The target is methylated-DNA--protein-cysteine methyltransferase from Bacteroidota: MVITHIETPLGKMRAAATDEGICLFDFEGRRMMDKIMNRLQAHAGEEIEEGEHFHFKTLEKQINEYFNGERKEFDLPLHLIGTAFQKKVWEGLLTIPYGETRSYKQQSIFLGDVKAIRAVAGANGENGIAIIVPCHRVIGENGNLTGYGGGLPKKKWLLEHEAKHSGKGQGLLFN

Our starting binder is a nanobody, numbered sequentially along its chain: QVQLVESGGGLVQPGRSLRLSCAASGYTFGVYVMAWYRQAPGKQRELVASIFGSGSTNYADSVKGRFTISRDNGKNTVYLQMNSLKPEDTAVYYCNVEGTAYWGQGTQVTVSS

This is the structural model for those sequences.
Amino acid sequence: MVITHIETPLGKMRAAATDEGICLFDFEGRRMMDKIMNRLQAHAGEEIEEGEHFHFKTLEKQINEYFNGERKEFDLPLHLIGTAFQKKVWEGLLTIPYGETRSYKQQSIFLGDVKAIRAVAGANGENGIAIIVPCHRVIGENGNLTGYGGGLPKKKWLLEHEAKHSGKGQGLLFN
Amino acid sequence: QVQLVESGGGLVQPGRSLRLSCAASGYTFGVYVMAWYRQAPGKQRELVASIFGSGSTNYADSVKGRFTISRDNGKNTVYLQMNSLKPEDTAVYYCNVEGTAYWGQGTQVTVSS
């Protein structure tokens, strides 16, 4: 497992990769980064070092295209590291299309357990692959942003960016 | 460039079996929810089955107990085993990466005497 940093319009982001794929891509200074890093360290079983990986080159290209409004779908390998429940929740996030949103209730229903809303919200907050695994696309039932590991200003920016470039909801405001 | 290619369709008699395959190129779908949809003439496209990267599956009521979705991430391929086929199963079957615009071109399944 190797680590690097990538500059974006929303700030510096930390990335990690295994040969299987990207396992971390998230904002420096996000809430609970230590918990996410402890999970990755436990999986690696050895010290995580800065280094190069060909997955980082693909990631940087695709994320630049995303921020330019040119990319709506990511097509790079992902390595989801977490519990079986966390992985199911994160896989469910990948079913939310670009420029669309889903409520926490709708996500819980999609996952087959409408009573699991709080647990689903917890797993969303522990997502270590921001933007690509689109936890920013899950919002409150009334449209409230509610929470985001990188903070609500970044969540709002991402949603407005996607709405602008999808031709849907152009001019929508998120709170 | 992402391509999804369905195969394994054909003409079969009622009660027989077919196995559909969907192979992806330019895309690794190990963590993605993969789905089979079908569309009969004059009808809307409907979900048949889906499978999470983690292995959880869902089925339309009309196919439960007869159809089985599976995946082989090493071959980047998803399968639909269709047993006890009925005339009502006649449709074009499509592979999809759920939540994306990535669709196959479809494979025809025809069940008739």

Every structure and binding effect here is computed from models of the complex, not measured.

We begin with Y32->R + T57->A. The binder's Y32, in CDR1, rests against target L94, while T57, in CDR2, has no steady partner. With this variant, binding is expected to increase, so it becomes our incumbent, the design we build on. R32 hydrogen-bonds to the backbone of target F74, plausibly outweighing contacts lost elsewhere, though neither substitution is tested alone.

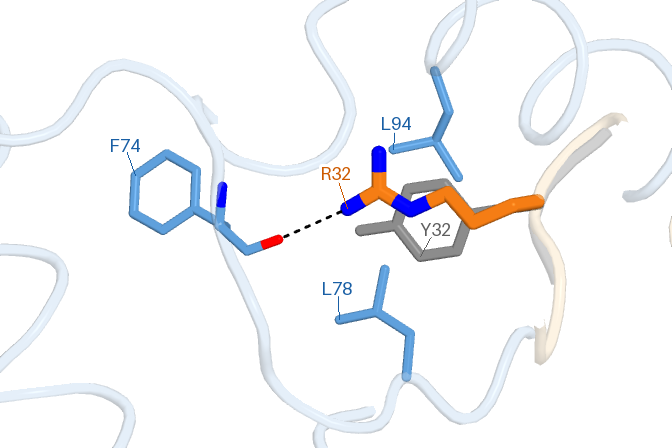
Y32->R near target F74, L78 and L94, with the old side chain gray, the new one orange and target residues blue. The close-ups each come from a single predicted structure, whose polar contacts are dashed; only those that persist from model to model count as bonds in the text.

Now to CDR3, with E98->L + A101->D. E98 lies against target T95 and F110, and A101's backbone hydrogen-bonds to target E73. The predicted verdict is an equivalent binder, so the incumbent stays. L98 keeps both contacts, suggesting this position needs no negative charge, while D101 only grazes E73.

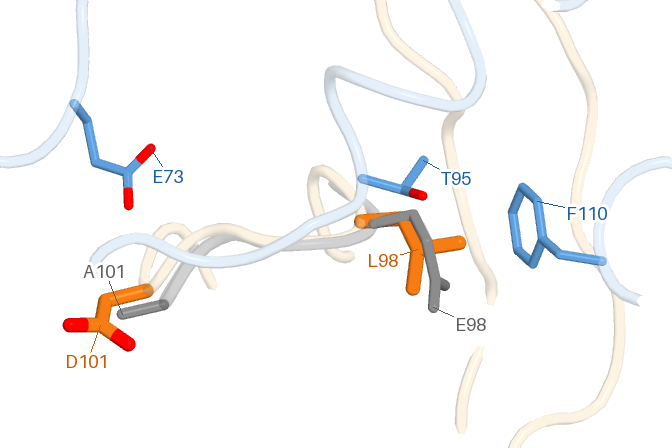
E98->L + A101->D beside target E73, T95 and F110.

Next door, G99->S replaces a glycine that just brushes target E73, T95 and P97. This one comes out far looser in the prediction. Serine presses against T95 and P97 and even hydrogen-bonds to T95's backbone. Perhaps the loop needs glycine's small size or flexibility more than another bond.

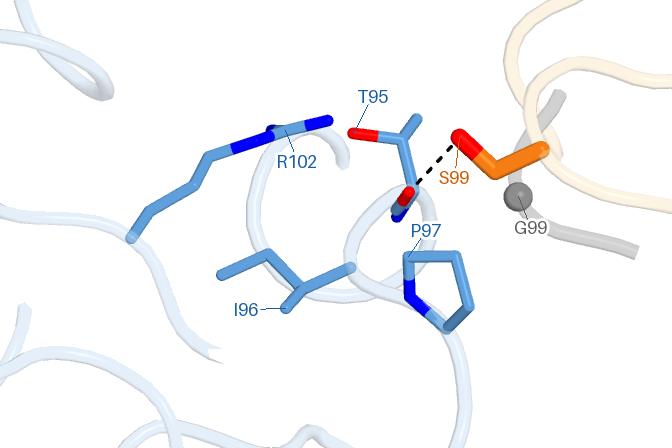
G99->S among target T95, I96, P97 and R102.

E98->A shortens the side chain that meets target T95 and F110. Here the modelled association is weaker than the incumbent's. Alanine still touches T95 but misses F110, so reach seems to matter.

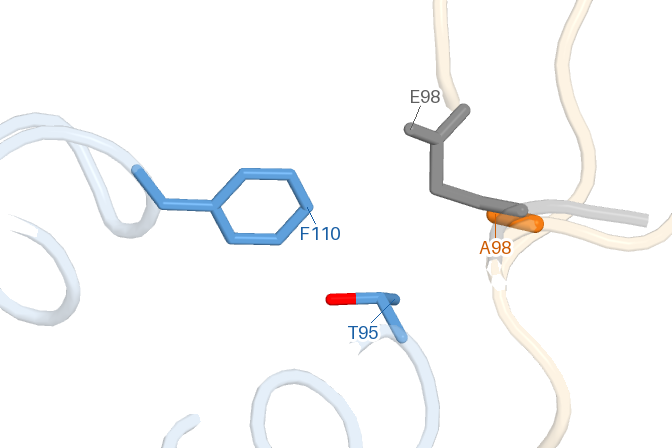
E98->A facing target T95 and F110.

Consider A101->S, where the alanine holds target E73 through its backbone. Binding is expected to rise, and we carry the serine forward. It keeps the backbone bond and adds another to E73, probably helping because a hydroxyl is a good donor for a carboxylate.

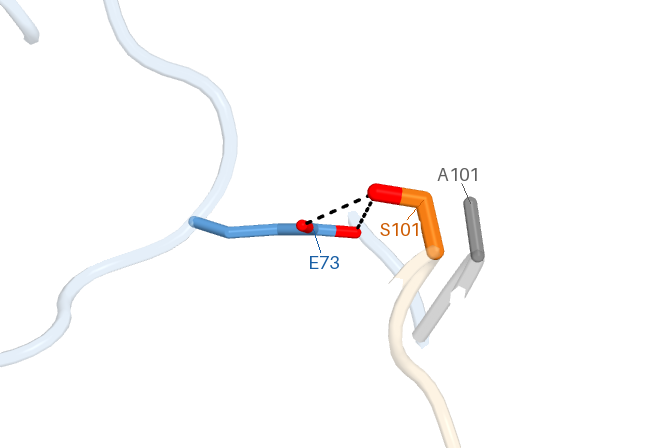
A101->S beside target E73.

On this new incumbent we repeat E98->A, with the glutamate now contacting only target T95. The computed verdict is an impaired binder. Alanine touches T95 too, so the contacts don't explain the loss.

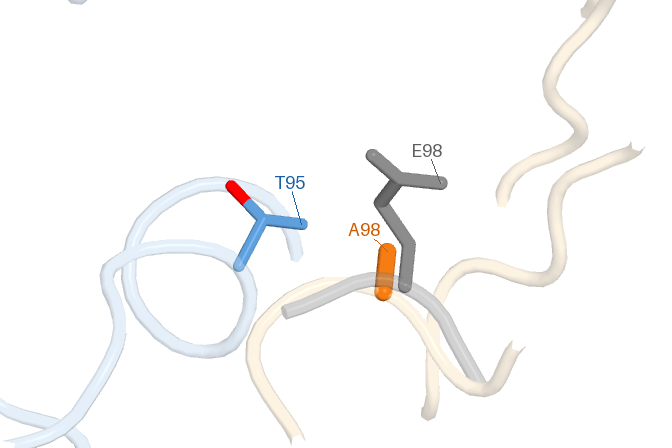
E98->A next to target T95.

Now take G53->S + S56->D + E98->K. In CDR2, G53's backbone bonds to target E91 and S56 hydrogen-bonds to target K88, while E98 sits against target T95. The variant is predicted to bind more tightly, and all three substitutions stay. S53 adds a side-chain bond to E91, D56 forms a salt bridge with K88, and K98 reaches target F110 as well as T95. The binder's V2 and Y27 also gain contacts around target D75. Better polar pairing plausibly helps, but we cannot divide the credit.

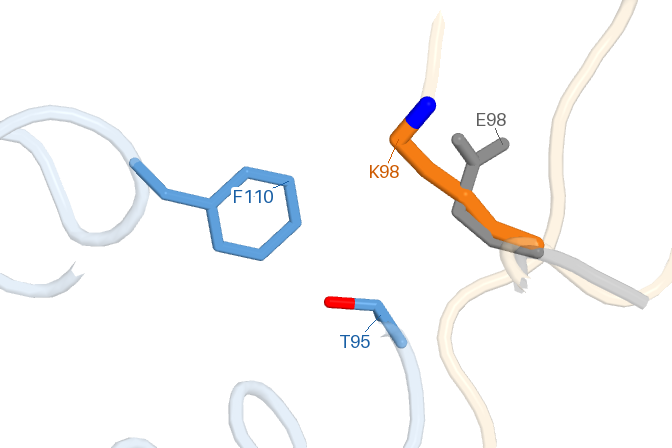
E98->K with target T95 and F110.

F52->P replaces a CDR2 ring nestled among target K88, E91, F110 and L111. The predicted grip is far weaker than the incumbent's. Proline scarcely reaches E91, and the binder shifts position. The ring apparently anchors it by covering a largely nonpolar patch on the target's helices.

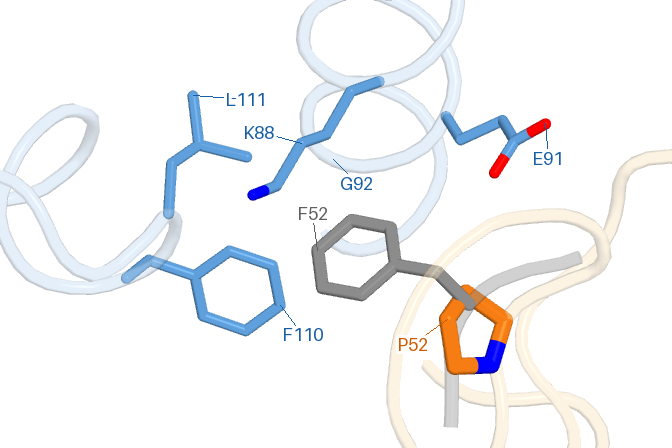
F52->P amid target K88, E91, G92, F110 and L111.

In D56->S + A57->T + K98->A, the aspartate pairs with target K88, A57 has no stable contact, and the lysine spans target T95 and F110. Binding is expected to fall sharply. The salt bridge and position 98's contact with F110 both vanish, and both losses probably contribute.

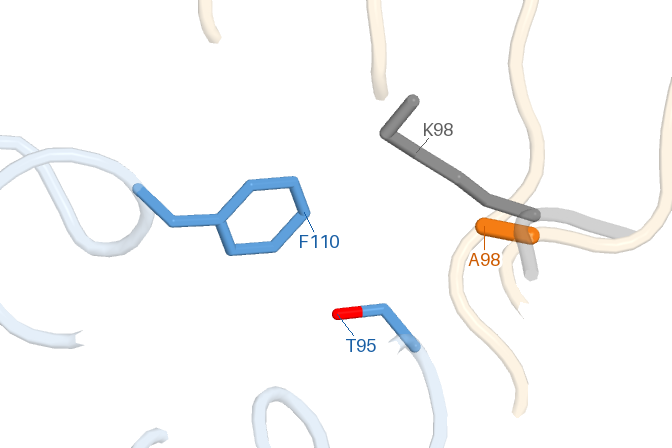
K98->A opposite target T95 and F110.

Next is Y27->F + F52->V + S53->D. Y27, in CDR1, lies along target D75, L76 and P77, F52 covers its helical patch, and S53 bonds to target E91. The predicted verdict is a severely impaired binder. No reliable placement emerges, so we can only suspect the missing ring at 52 and an acid facing E91.

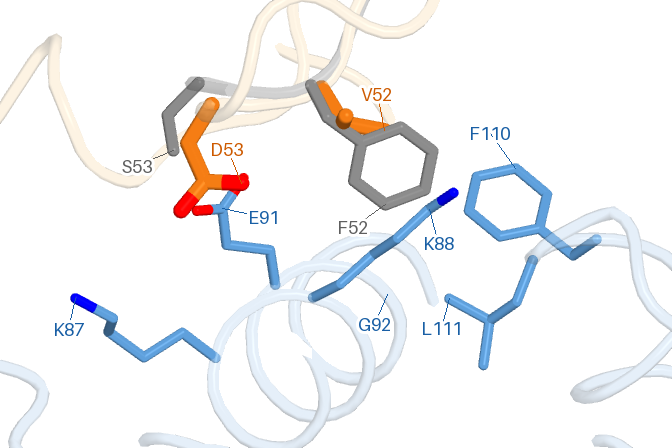
F52->V + S53->D, overlaid on the incumbent's pose, near target K88, E91, F110 and L111.

V31->H + F52->H changes that same ring and a CDR1 valine touching target L78 and L80. The model has this variant binding more loosely. H31 still meets both leucines, while H52 keeps target K88 and hydrogen-bonds to target E91 but loses F110 and L111. Polar rings may suit these greasy surfaces poorly.

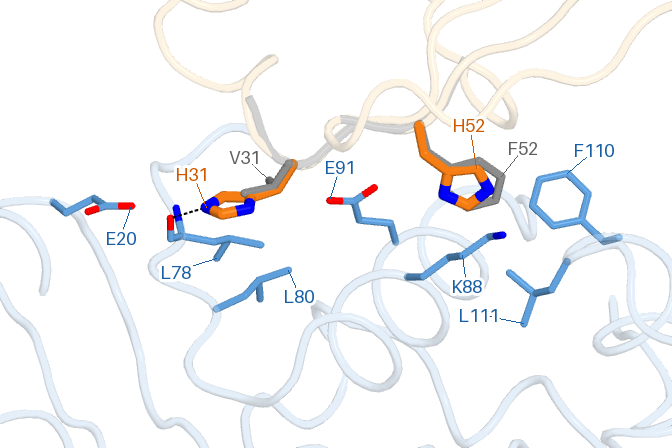
V31->H + F52->H with target L78, L80, K88, E91, F110 and L111.

What about Y27->L? The tyrosine leans on target L76 and P77, its backbone bonded to target D75. Predicted binding is about as strong as before, and we keep the incumbent. Leucine makes no lasting contact, but the binder's T28 now bonds to the backbone of target L78, which may compensate.

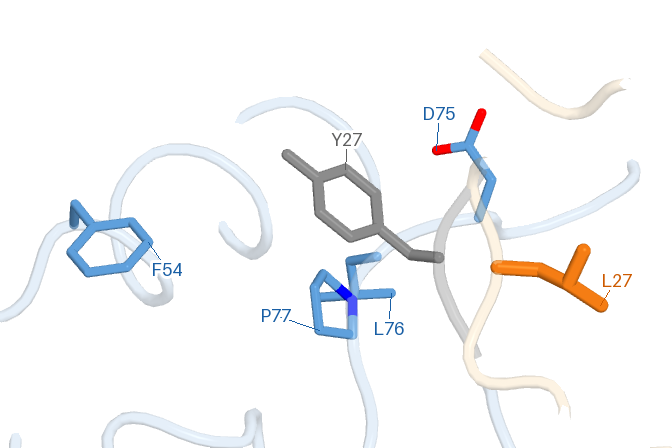
Y27->L near target F54, D75, L76 and P77.

V33->G removes a CDR1 side chain seated against target E91 and T95. Binding is expected to drop steeply. Glycine makes a backbone hydrogen bond to E91, but that apparently cannot replace the valine's close fit, and the loop may also become floppier.

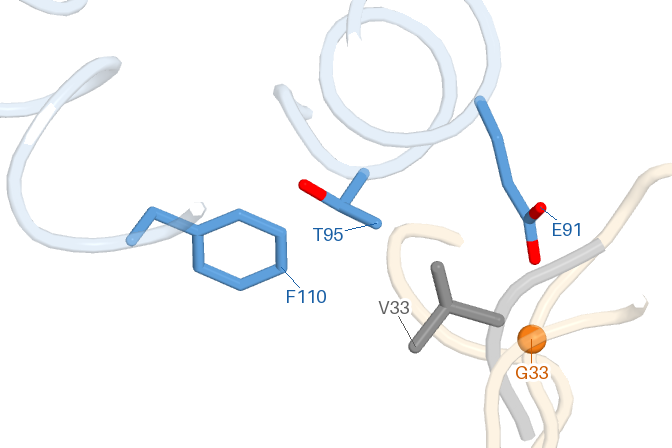
V33->G beside target E91, T95 and F110.

T28->M + G99->T alters two light contacts, T28's with target L76 and G99's around target T95. The computed verdict is a poorer binder. M28 only skims target F74 and D75, while T99 bonds to T95's backbone as serine did. That again suggests a preference for glycine, though methionine may share the blame.

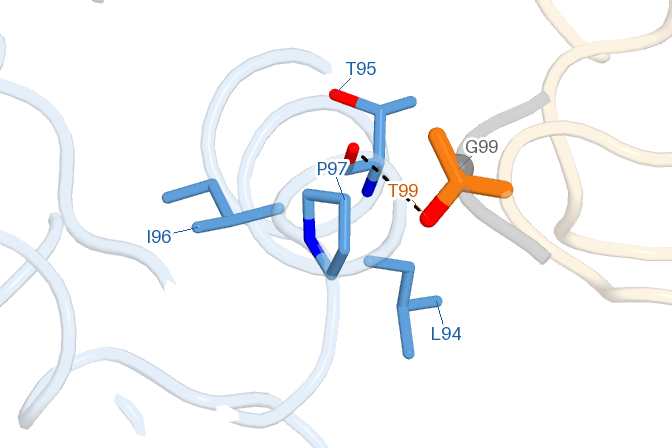
G99->T along target L94, T95, I96 and P97.

Y27->R + S53->D + D56->W changes the partners of target D75, E91 and K88, respectively. This variant is predicted to be far looser, with no trustworthy pose to inspect. Tryptophan cannot keep the salt bridge, and D53 could repel E91, but these remain inferences.

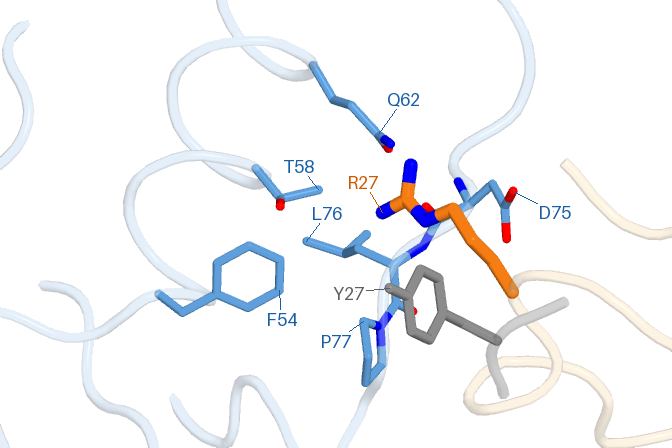
Y27->R, overlaid on the incumbent's pose, near target D75, L76 and P77.

With F52->Y + S101->D, we alter the ring on the helical patch and the serine bonded to target E73. The modelled hold is much weaker. Y52 loses target F110, and D101 keeps the backbone bond but puts negative charge beside E73. Either could hurt, although aspartate was tolerated earlier alongside L98, when it replaced alanine and had no hydroxyl bond to lose.

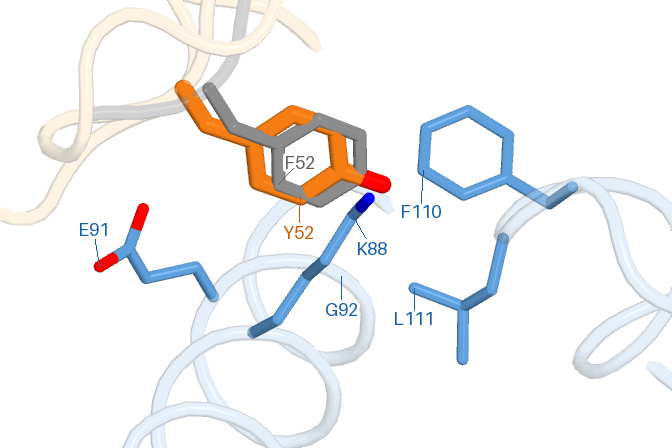
F52->Y among target K88, E91, G92, F110 and L111.

K98->R exchanges the lysine lying across target T95 and F110 for another long, positive residue. Binding is expected to stay level, so lysine remains. Arginine reaches both partners, fitting the idea that length counts here.

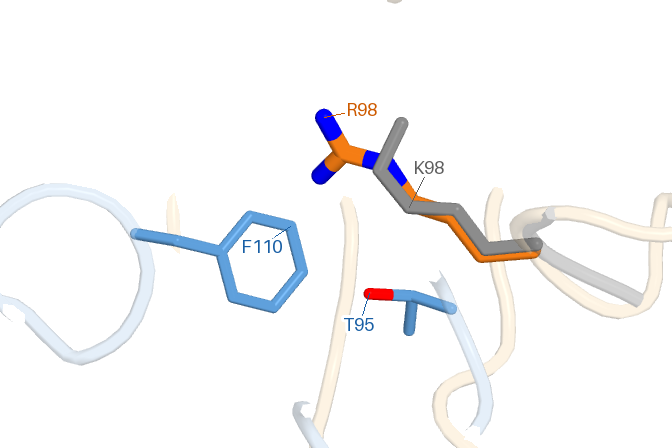
K98->R against target T95 and F110.

In V31->F + T100->H, the valine contacts target L78 and L80, and the CDR3 threonine hardly meets target E73. The predicted verdict is a weaker binder. H100 settles against E73, but F31 loses L78. The ring may be too bulky there, though the pair leaves the cause open.

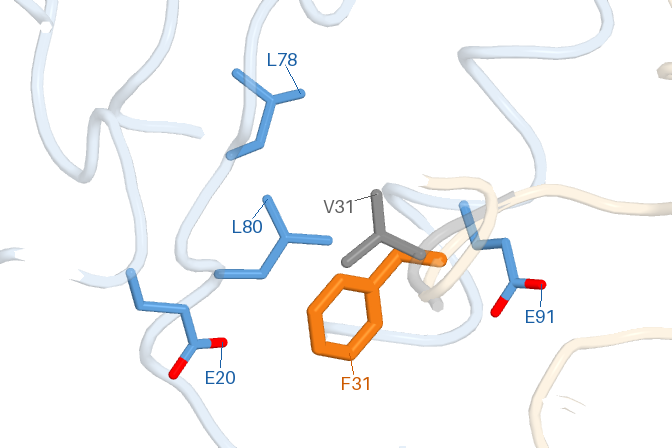
V31->F near target E20, L78, L80 and E91.

Our best design therefore carries Y32->R + G53->S + S56->D + T57->A + E98->K + A101->S. It has a confidently modelled interface and is predicted to bind far better than the starting nanobody: QVQLVESGGGLVQPGRSLRLSCAASGYTFGVRVMAWYRQAPGKQRELVASIFSSGDANYADSVKGRFTISRDNGKNTVYLQMNSLKPEDTAVYYCNVKGTSYWGQGTQVTVSS

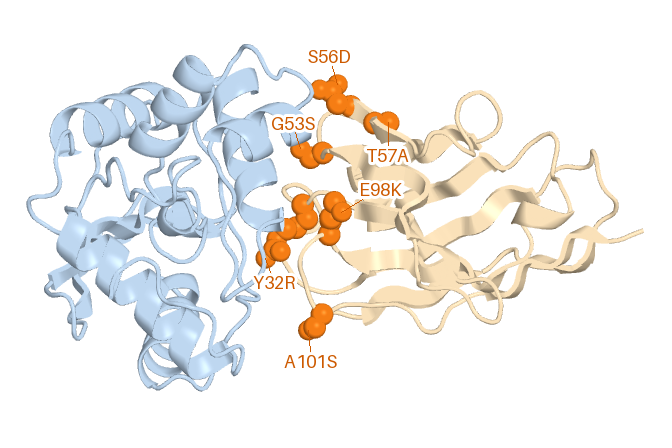
The final complex, with the target pale blue, the binder pale orange and the substituted side chains as orange spheres.

So what does this target want? The predictions favor a nonpolar core on the binder: phenylalanine at 52 against target F110 and L111, valine at 33 against target E91 and T95, and probably valine at 31 against target L78 and L80. Binder position 98 does best with a side chain long enough to reach target T95 and F110, seemingly whatever its charge.

Around that core, they favor matched polar partners, most clearly serine at 101 for target E73. Arginine at 32 for the target's F74 backbone, serine at 53 for its E91 and aspartate at 56 for its K88 are supported only in combinations.

And they argue against replacing the binder's F52, stripping the side chain at 33, cutting 98 to alanine, trading G99 for serine or threonine, and, more tentatively, placing acids beside target E91 or E73. In these models, a new hydrogen bond does not make up for losing a well-fitted residue.